# A minibinder against a Streptomyces helix-hairpin-helix protein

The binder covered a helical patch of prolines, aliphatic side chains and arginines, and reached a neighbouring strand surface. Its target was a helix-hairpin-helix domain-containing protein from the Streptomyces griseus group, possibly just one domain of it. All structures and binding effects here were computed, not measured, and may be mistaken.

Target sequence: MPPSSFPSPGAAGRIVVDVSGKVHRPGVQSLPAGSRVADALRAAGGVRAGTDVTGLNRARVLMDGEQVAVGLPQAAPGTAGGAAGAPGSSGPAAPLSLSAATKEQLETLPGVGPVLAQHIIDHRTENGGFRSVDELRQVNGIGDRRFAVLRPLVQP

Starting binder, 65 residues in two helices: SDSDRDMAMYMQMARRYLQLLDIAEEFEENYDPNSPADRAEYRNLKRMERRMERQLKIFKKYYLD

Folding the sequences together gives this model.
Amino acid sequence: MPPSSFPSPGAAGRIVVDVSGKVHRPGVQSLPAGSRVADALRAAGGVRAGTDVTGLNRARVLMDGEQVAVGLPQAAPGTAGGAAGAPGSSGPAAPLSLSAATKEQLETLPGVGPVLAQHIIDHRTENGGFRSVDELRQVNGIGDRRFAVLRPLVQP
Amino acid sequence: SDSDRDMAMYMQMARRYLQLLDIAEEFEENYDPNSPADRAEYRNLKRMERRMERQLKIFKKYYLD
């Protein structure tokens, strides 16, 4: 019997959970099996400052495919559908201008976080804007797969 | 409108797909290829990745032009 007090994480398998609400990085996270809500919150960049987490059991063990909602009002039984409900605004009526968009607007794009949004802004500053959407591929952190996803959502 | 709804659906699908890509990439960097559980999880992640990529391409073709 091995003397080690910590088994290999790979031997336990992994789970996928969805963290939503008032966290810094909402979305799907991969965690070792047996991870707790607190671990999912840490993976999501932590809870945003000023968020009331009363009623959230951070010690609860996660199940694969589970959603963890943070900072919602004390859940009444009728709020079950709210996680995918209404984002603060509908999707853009027109593609987002890469040359004119604010950093916050760029961060609304799928797969674009603060770092990547800043890289987009740095590119347009250095080049005087975007001449075409194809220039997005030159931005650090945007490869072919991410570009293909973003292309219909943006314009120069 | 239908166009706004279609674009919102695309953004939701795209967000999930790109999160799965990041998760799969992180898993690949840290997984133990000698672990049957890790190999199974990796294959499952790649299968989901392919399925979502296909769904995204089909949706884009038929609803976004």

Each round changed the best design so far and was compared with it. Residues belong to the binder unless labelled as the target's.

## The helical patch and its edges

Round 1 combined D4A, M9E and L18F. D4 had grazed target A93, M9 had no steady contact, and L18 lay against target P110, G111, R146 and V149. The resulting binder was a stronger predicted hit, and all three changes were kept. F18 additionally reached target L150, Y10 settled against target V149, A4 brushed target G91 and P92, and E9 stayed free. The ring may have filled the patch better, though its effect was not isolated.

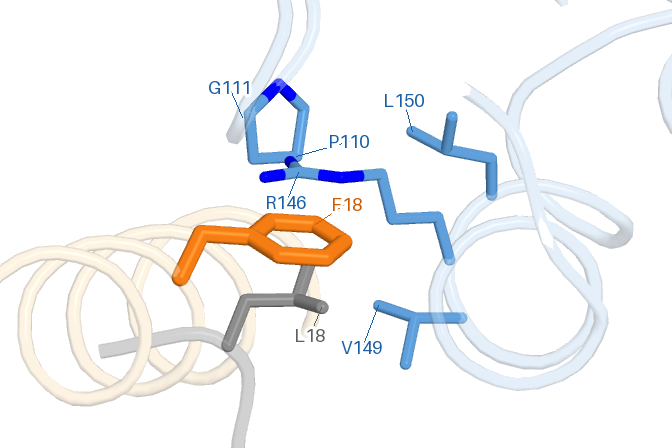
L18F beside target P110, G111, R146, V149 and L150, with the old side chain gray, the new orange and the target blue. Throughout, dashed lines are the polar contacts of just the one model drawn; the discussion ignores those that don't recur across predictions.

Round 2 made A4S, Y10R and F18D. A4 had little contact, F18 sat in the patch, and Y10 touched target V149, P152 and L153, hydrogen-bonding to the V149 backbone. In silico, this looked like a major downgrade. No reliable pose emerged, plausibly because charges had replaced two rings on a largely nonpolar surface.

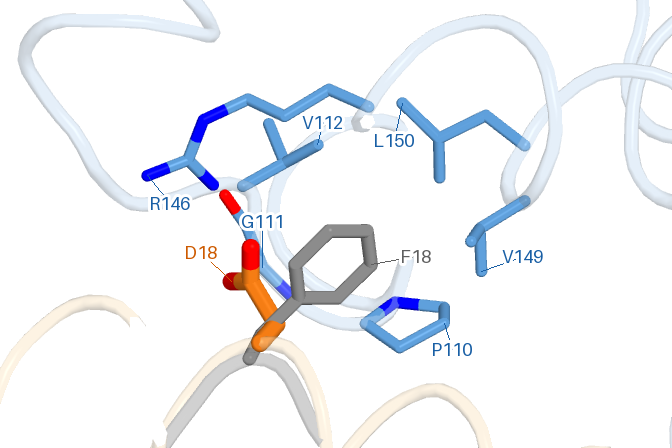
F18D overlaid on the earlier pose, near target P110, R146 and V149.

Round 3 tried L64G in the terminal loop, where leucine rested on target P152. The variant was predicted to bind worse. Glycine, having no side chain, made no lasting contact and probably left the proline uncovered.

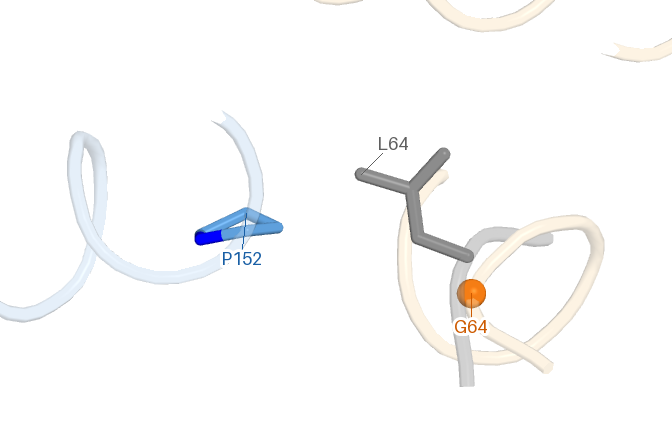
L64G beside target P152.

Round 4 paired A14M, at an alanine lying against target P110, with E41L, at a glutamate skimming target R14 and V16. This binder was a far weaker predicted hit. It could not be placed with confidence. Methionine may have crowded the proline, but either change could have been responsible.

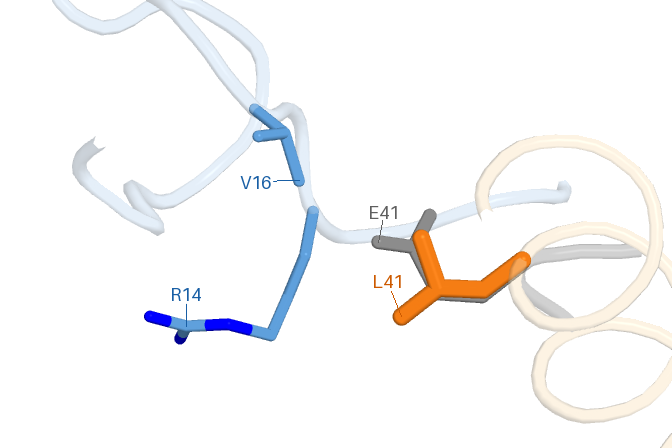
E41L overlaid on the earlier pose, near target R14 and V16.

Round 5 returned to the leucine on target P152 with L64Y. Computationally, it looked like a downgrade. Tyrosine still touched the proline and hydrogen-bonded to its backbone, but L56 lost target V149. With glycine also faring worse, leucine's intermediate size seemed to suit this edge.

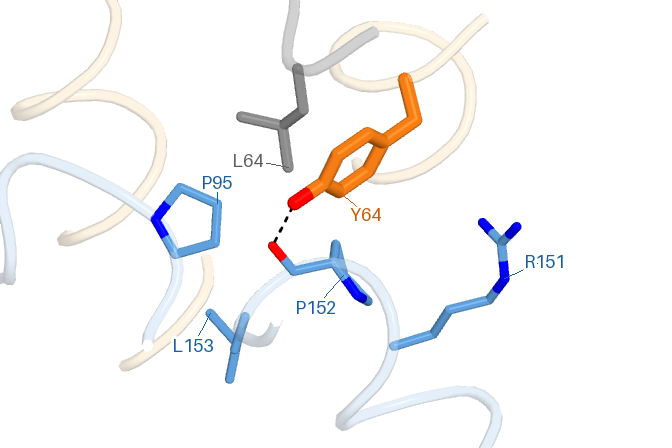
L64Y near target R151, P152 and L153.

Round 6 tested Y10F, removing the hydroxyl that bonded to the backbone of target V149. Predicted binding was worse. The ring kept its packing, but that bond vanished, as did those from Y17 to target R145 and K60 to the target A148 backbone. L56 also left target V149. The hydroxyl probably helped position the binder.

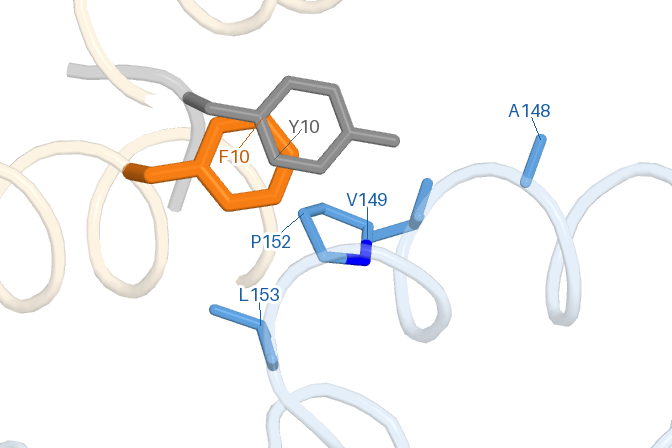
Y10F beside target V149, P152 and L153.

Round 7 made A14L alone, at the alanine facing target P110. The binder was a much weaker predicted hit. No dependable pose was found, suggesting that the helix passed too close to the proline to accommodate a larger side chain.

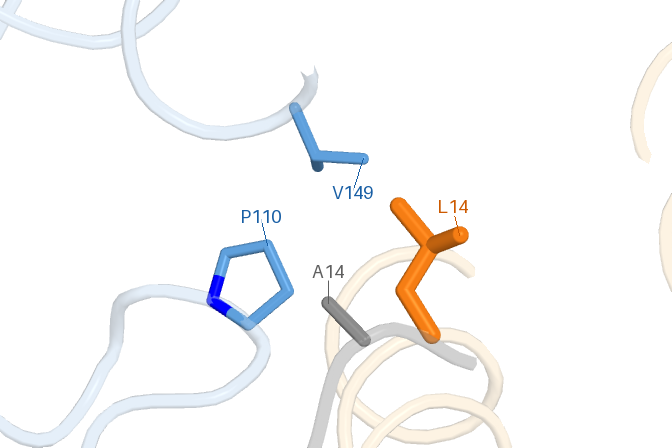
A14L beside target P110 and V149.

## Around target D64 and P152

Round 8 combined E41H and Y63H. E41 had only skimmed target R14 and V16, and Y63 had no steady contact. In silico, the pair looked like an upgrade, and both were carried forward. H41 packed against target I15, V16 and D64 and hydrogen-bonded to D64, while H63 stayed free. Q12 and R16 gained target P26, and Q55 bonded to target Q67. Replacing an acid near an aspartate with a hydrogen-bond donor was a plausible, unisolated cause.

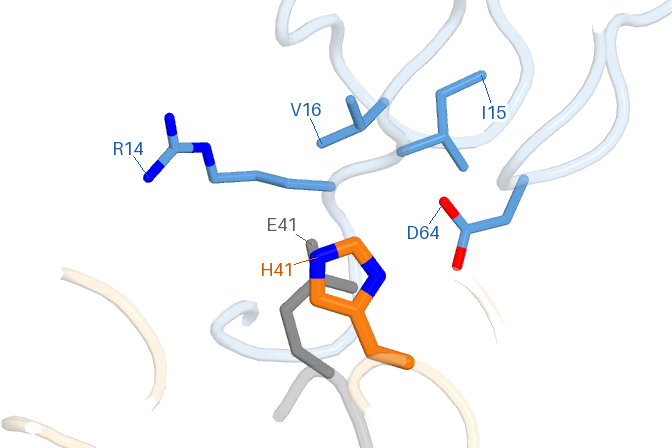
E41H beside target R14, I15, V16 and D64.

Round 9 tried N44R, at an asparagine that touched and hydrogen-bonded to target D64. The variant was expected to bind worse. Arginine formed a salt bridge there, but Q12, R16 and Q19 lost packing against target P26, D18 and V28 respectively. The longer side chain may have unsettled the fit.

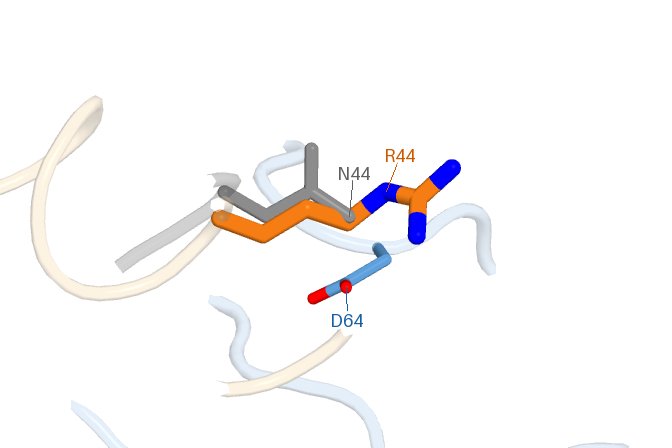
N44R beside target D64.

Round 10 made K60A, shortening a lysine that lay on target P152. This binder was a stronger predicted hit and became the best design so far. Alanine hardly touched the proline, while M7 gained target P95. Removing a positive charge near an arginine-bearing target helix may have helped, but the contacts gave no clear explanation.

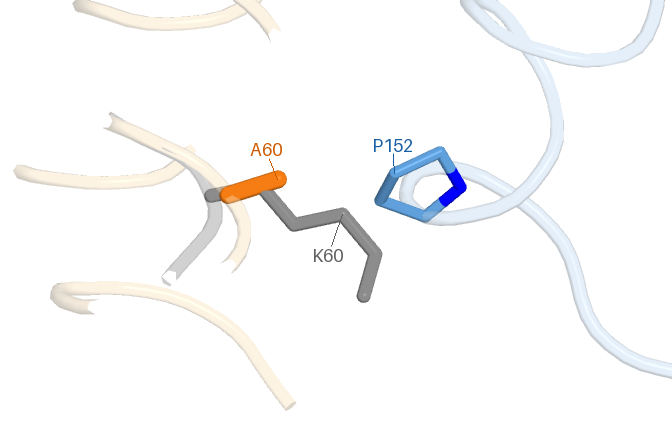
K60A beside target P152.

## Along the first helix

Round 11 combined E9R, A14L and L21K. E9 had brushed target A80 and G82, A14 lay against target P110, and L21 grazed target R145. The computed result was a steep downgrade. L14 touched target P110 and V149, R9 and K21 held no steady contact, and the pose shifted, breaking R15's bond to the target T108 backbone. This again fitted crowding at position 14.

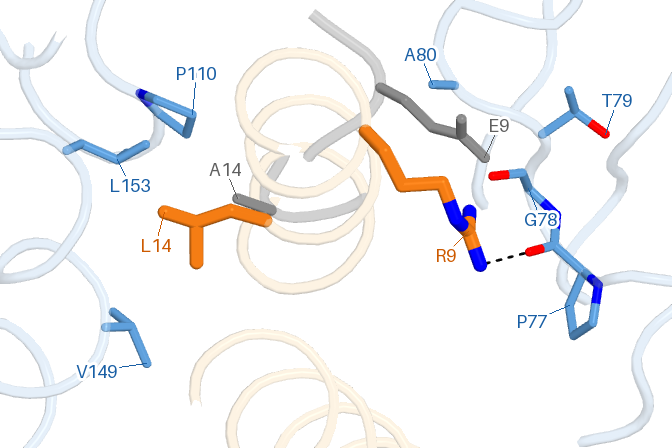
A14L and E9R, with target A80, P110 and V149.

Round 12 tried I23Y, where isoleucine lightly touched target V16 and V28. Predicted binding was about the same, and the change was not kept. Tyrosine packed against target V16 and contacts appeared elsewhere with a target loop, apparently to little net benefit.

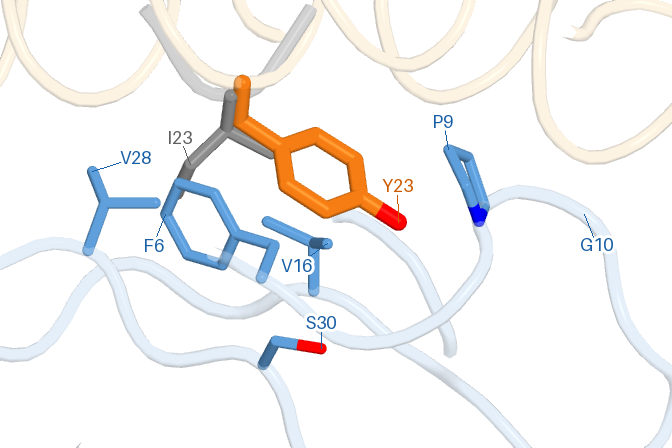
I23Y near target V16, V28 and S30.

Round 13 reversed a charge with E29R, at a position without steady target contact. The binder was a comparable predicted hit, and E29 stayed. Arginine found no partner either, probably lying too far away to matter.

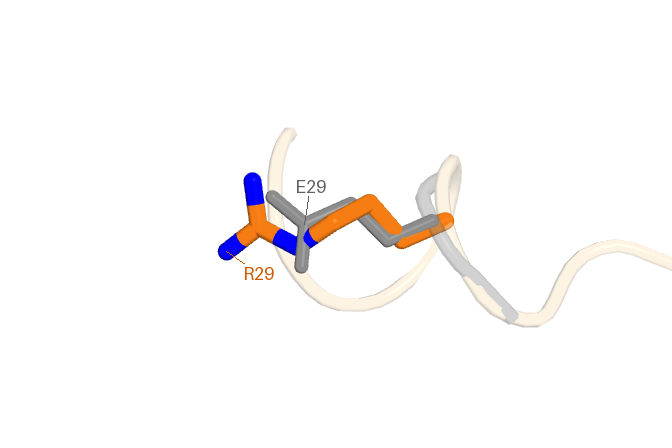
E29R, with no target residue close enough to draw.

## The strand face and flanking loops

Round 14 made N44Q, R51Y and Q55Y. The old residues had hydrogen-bonded to target D64, the target G65 backbone and target Q67 respectively. In silico, this looked like a downgrade. Q44 only grazed target D64, Y51 bonded to the target G78 backbone, and Y55 rested on target A80. H41 and M48 lost target V16. The new loop contacts seemed poor substitutes for the original bonds.

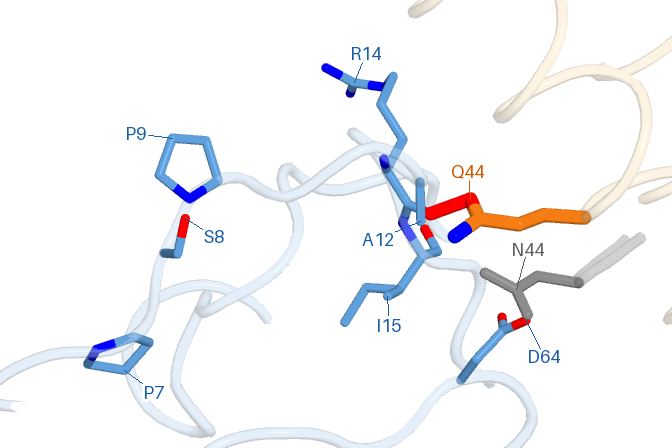
N44Q near target R14, I15 and D64.

Round 15 combined Y10L, Q12L and R47H. Y10 had bonded and packed at target V149, Q12 touched target P26, and R47 had no steady partner. Predicted binding was far worse. No trustworthy pose emerged. Losing both ring and hydroxyl at position 10 was a likely contributor, though the other changes could have mattered.

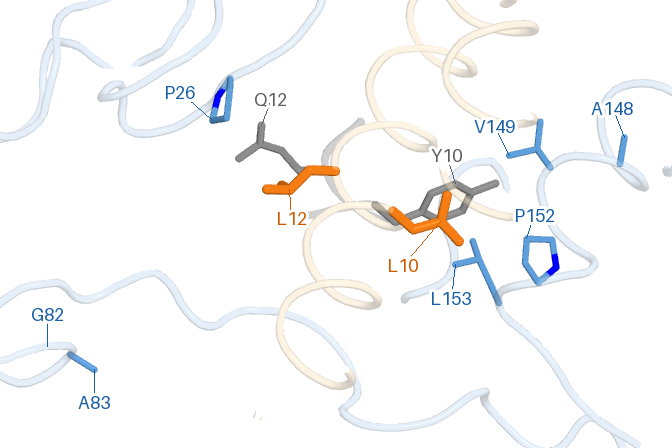
Y10L and Q12L, with target P26, V149, P152 and L153.

Round 16 paired A4V, at an alanine on target A93, with D38M, at an aspartate brushing target A11. This binder was a weaker predicted hit. Valine kept its contact and methionine found none. D22 gained a salt bridge to target R146, but Q12, M48 and Q55 lost contacts. Why these peripheral changes reached so far was unclear.

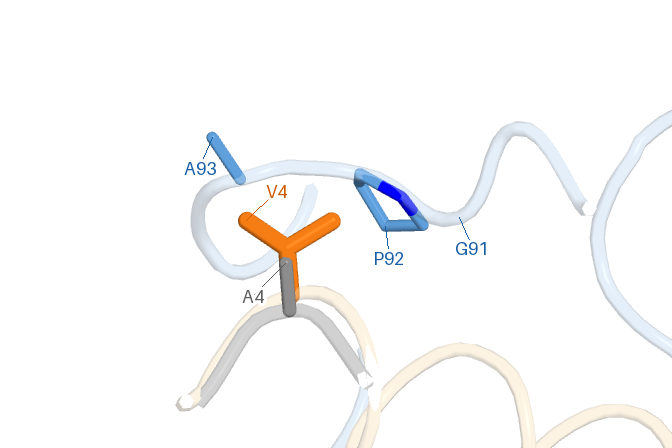
A4V beside target G91, P92 and A93.

Round 17 made A8L, Y17L and R51K. A8 had skimmed target S89 and G91, Y17 bonded to target R145 and touched target V149, and R51 bonded to the target G65 backbone. Computationally, it looked like a downgrade. L8 packed against target S90 and G91, but L17 and K51 made only glancing contacts, and Q12 and R16 left target P26. The lost hydrogen bonds may have outweighed the added packing.

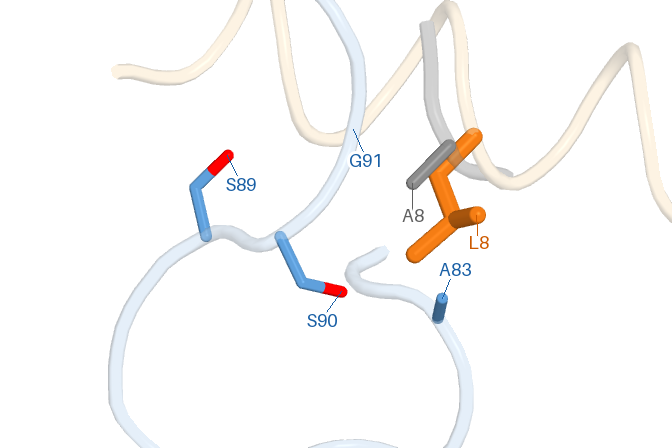
A8L near target S89, S90 and G91.

Round 18 combined R16I and N44M. R16 had formed a salt bridge with target D18 and touched target P26 and G27, while N44 bonded to target D64. The variant was predicted to bind worse. Both replacements made only slight contact, and the pose shifted, probably because nonpolar side chains could not satisfy the two aspartates.

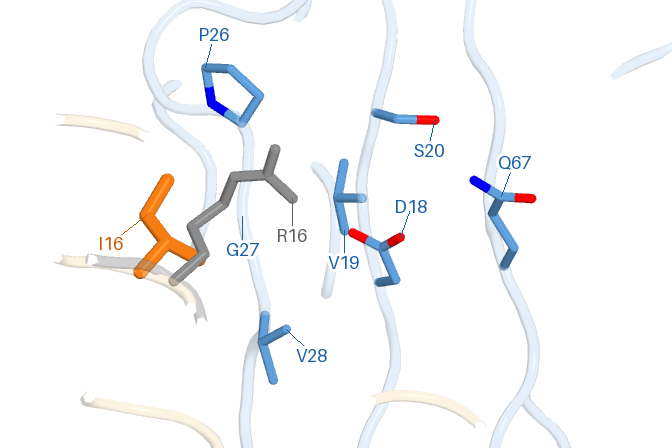
R16I near target D18, P26, G27 and V28.

## The complete interface

The best design overall came from round 10 and carried D4A, M9E, L18F, E41H, K60A and Y63H. It was predicted to bind far better than the start, with a confidently modelled interface.

Final binder: SDSARDMAEYMQMARRYFQLLDIAEEFEENYDPNSPADRAHYRNLKRMERRMERQLKIFAKYHLD

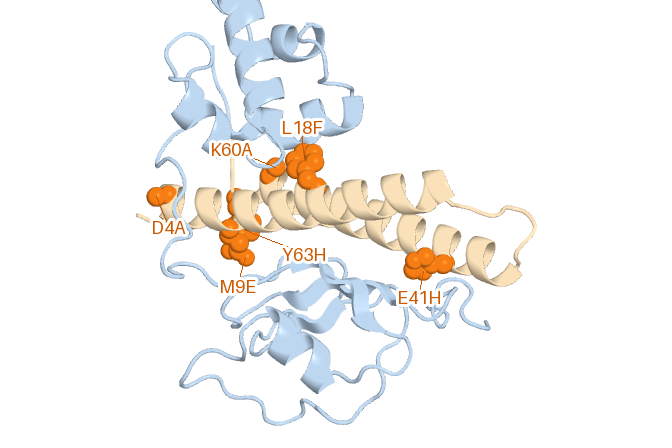
The final complex, with the target pale blue, the binder pale orange and side chains differing from the start as orange spheres.

On the helical patch, the predictions favored tyrosine at 10, with its hydroxyl on the target V149 backbone, and a small residue at 14 against target P110. They also favored leucine at 64 and alanine over lysine at 60. Phenylalanine suited position 18, although it arrived with other changes. M7 and M11 added nonpolar packing, R15 bonded to the target T108 backbone, and Y17, E49 and E53 engaged target R145.

On the strand side, the favored design offered polar partners: R16 for target D18, H41 and N44 for target D64, R51 for the target G65 backbone and Q55 for target Q67. Only position 44 was tested alone among these. The predictions argued against bulk at 14, replacing Y10 or N44, charging the nonpolar patch, and trading existing hydrogen bonds for loop contacts.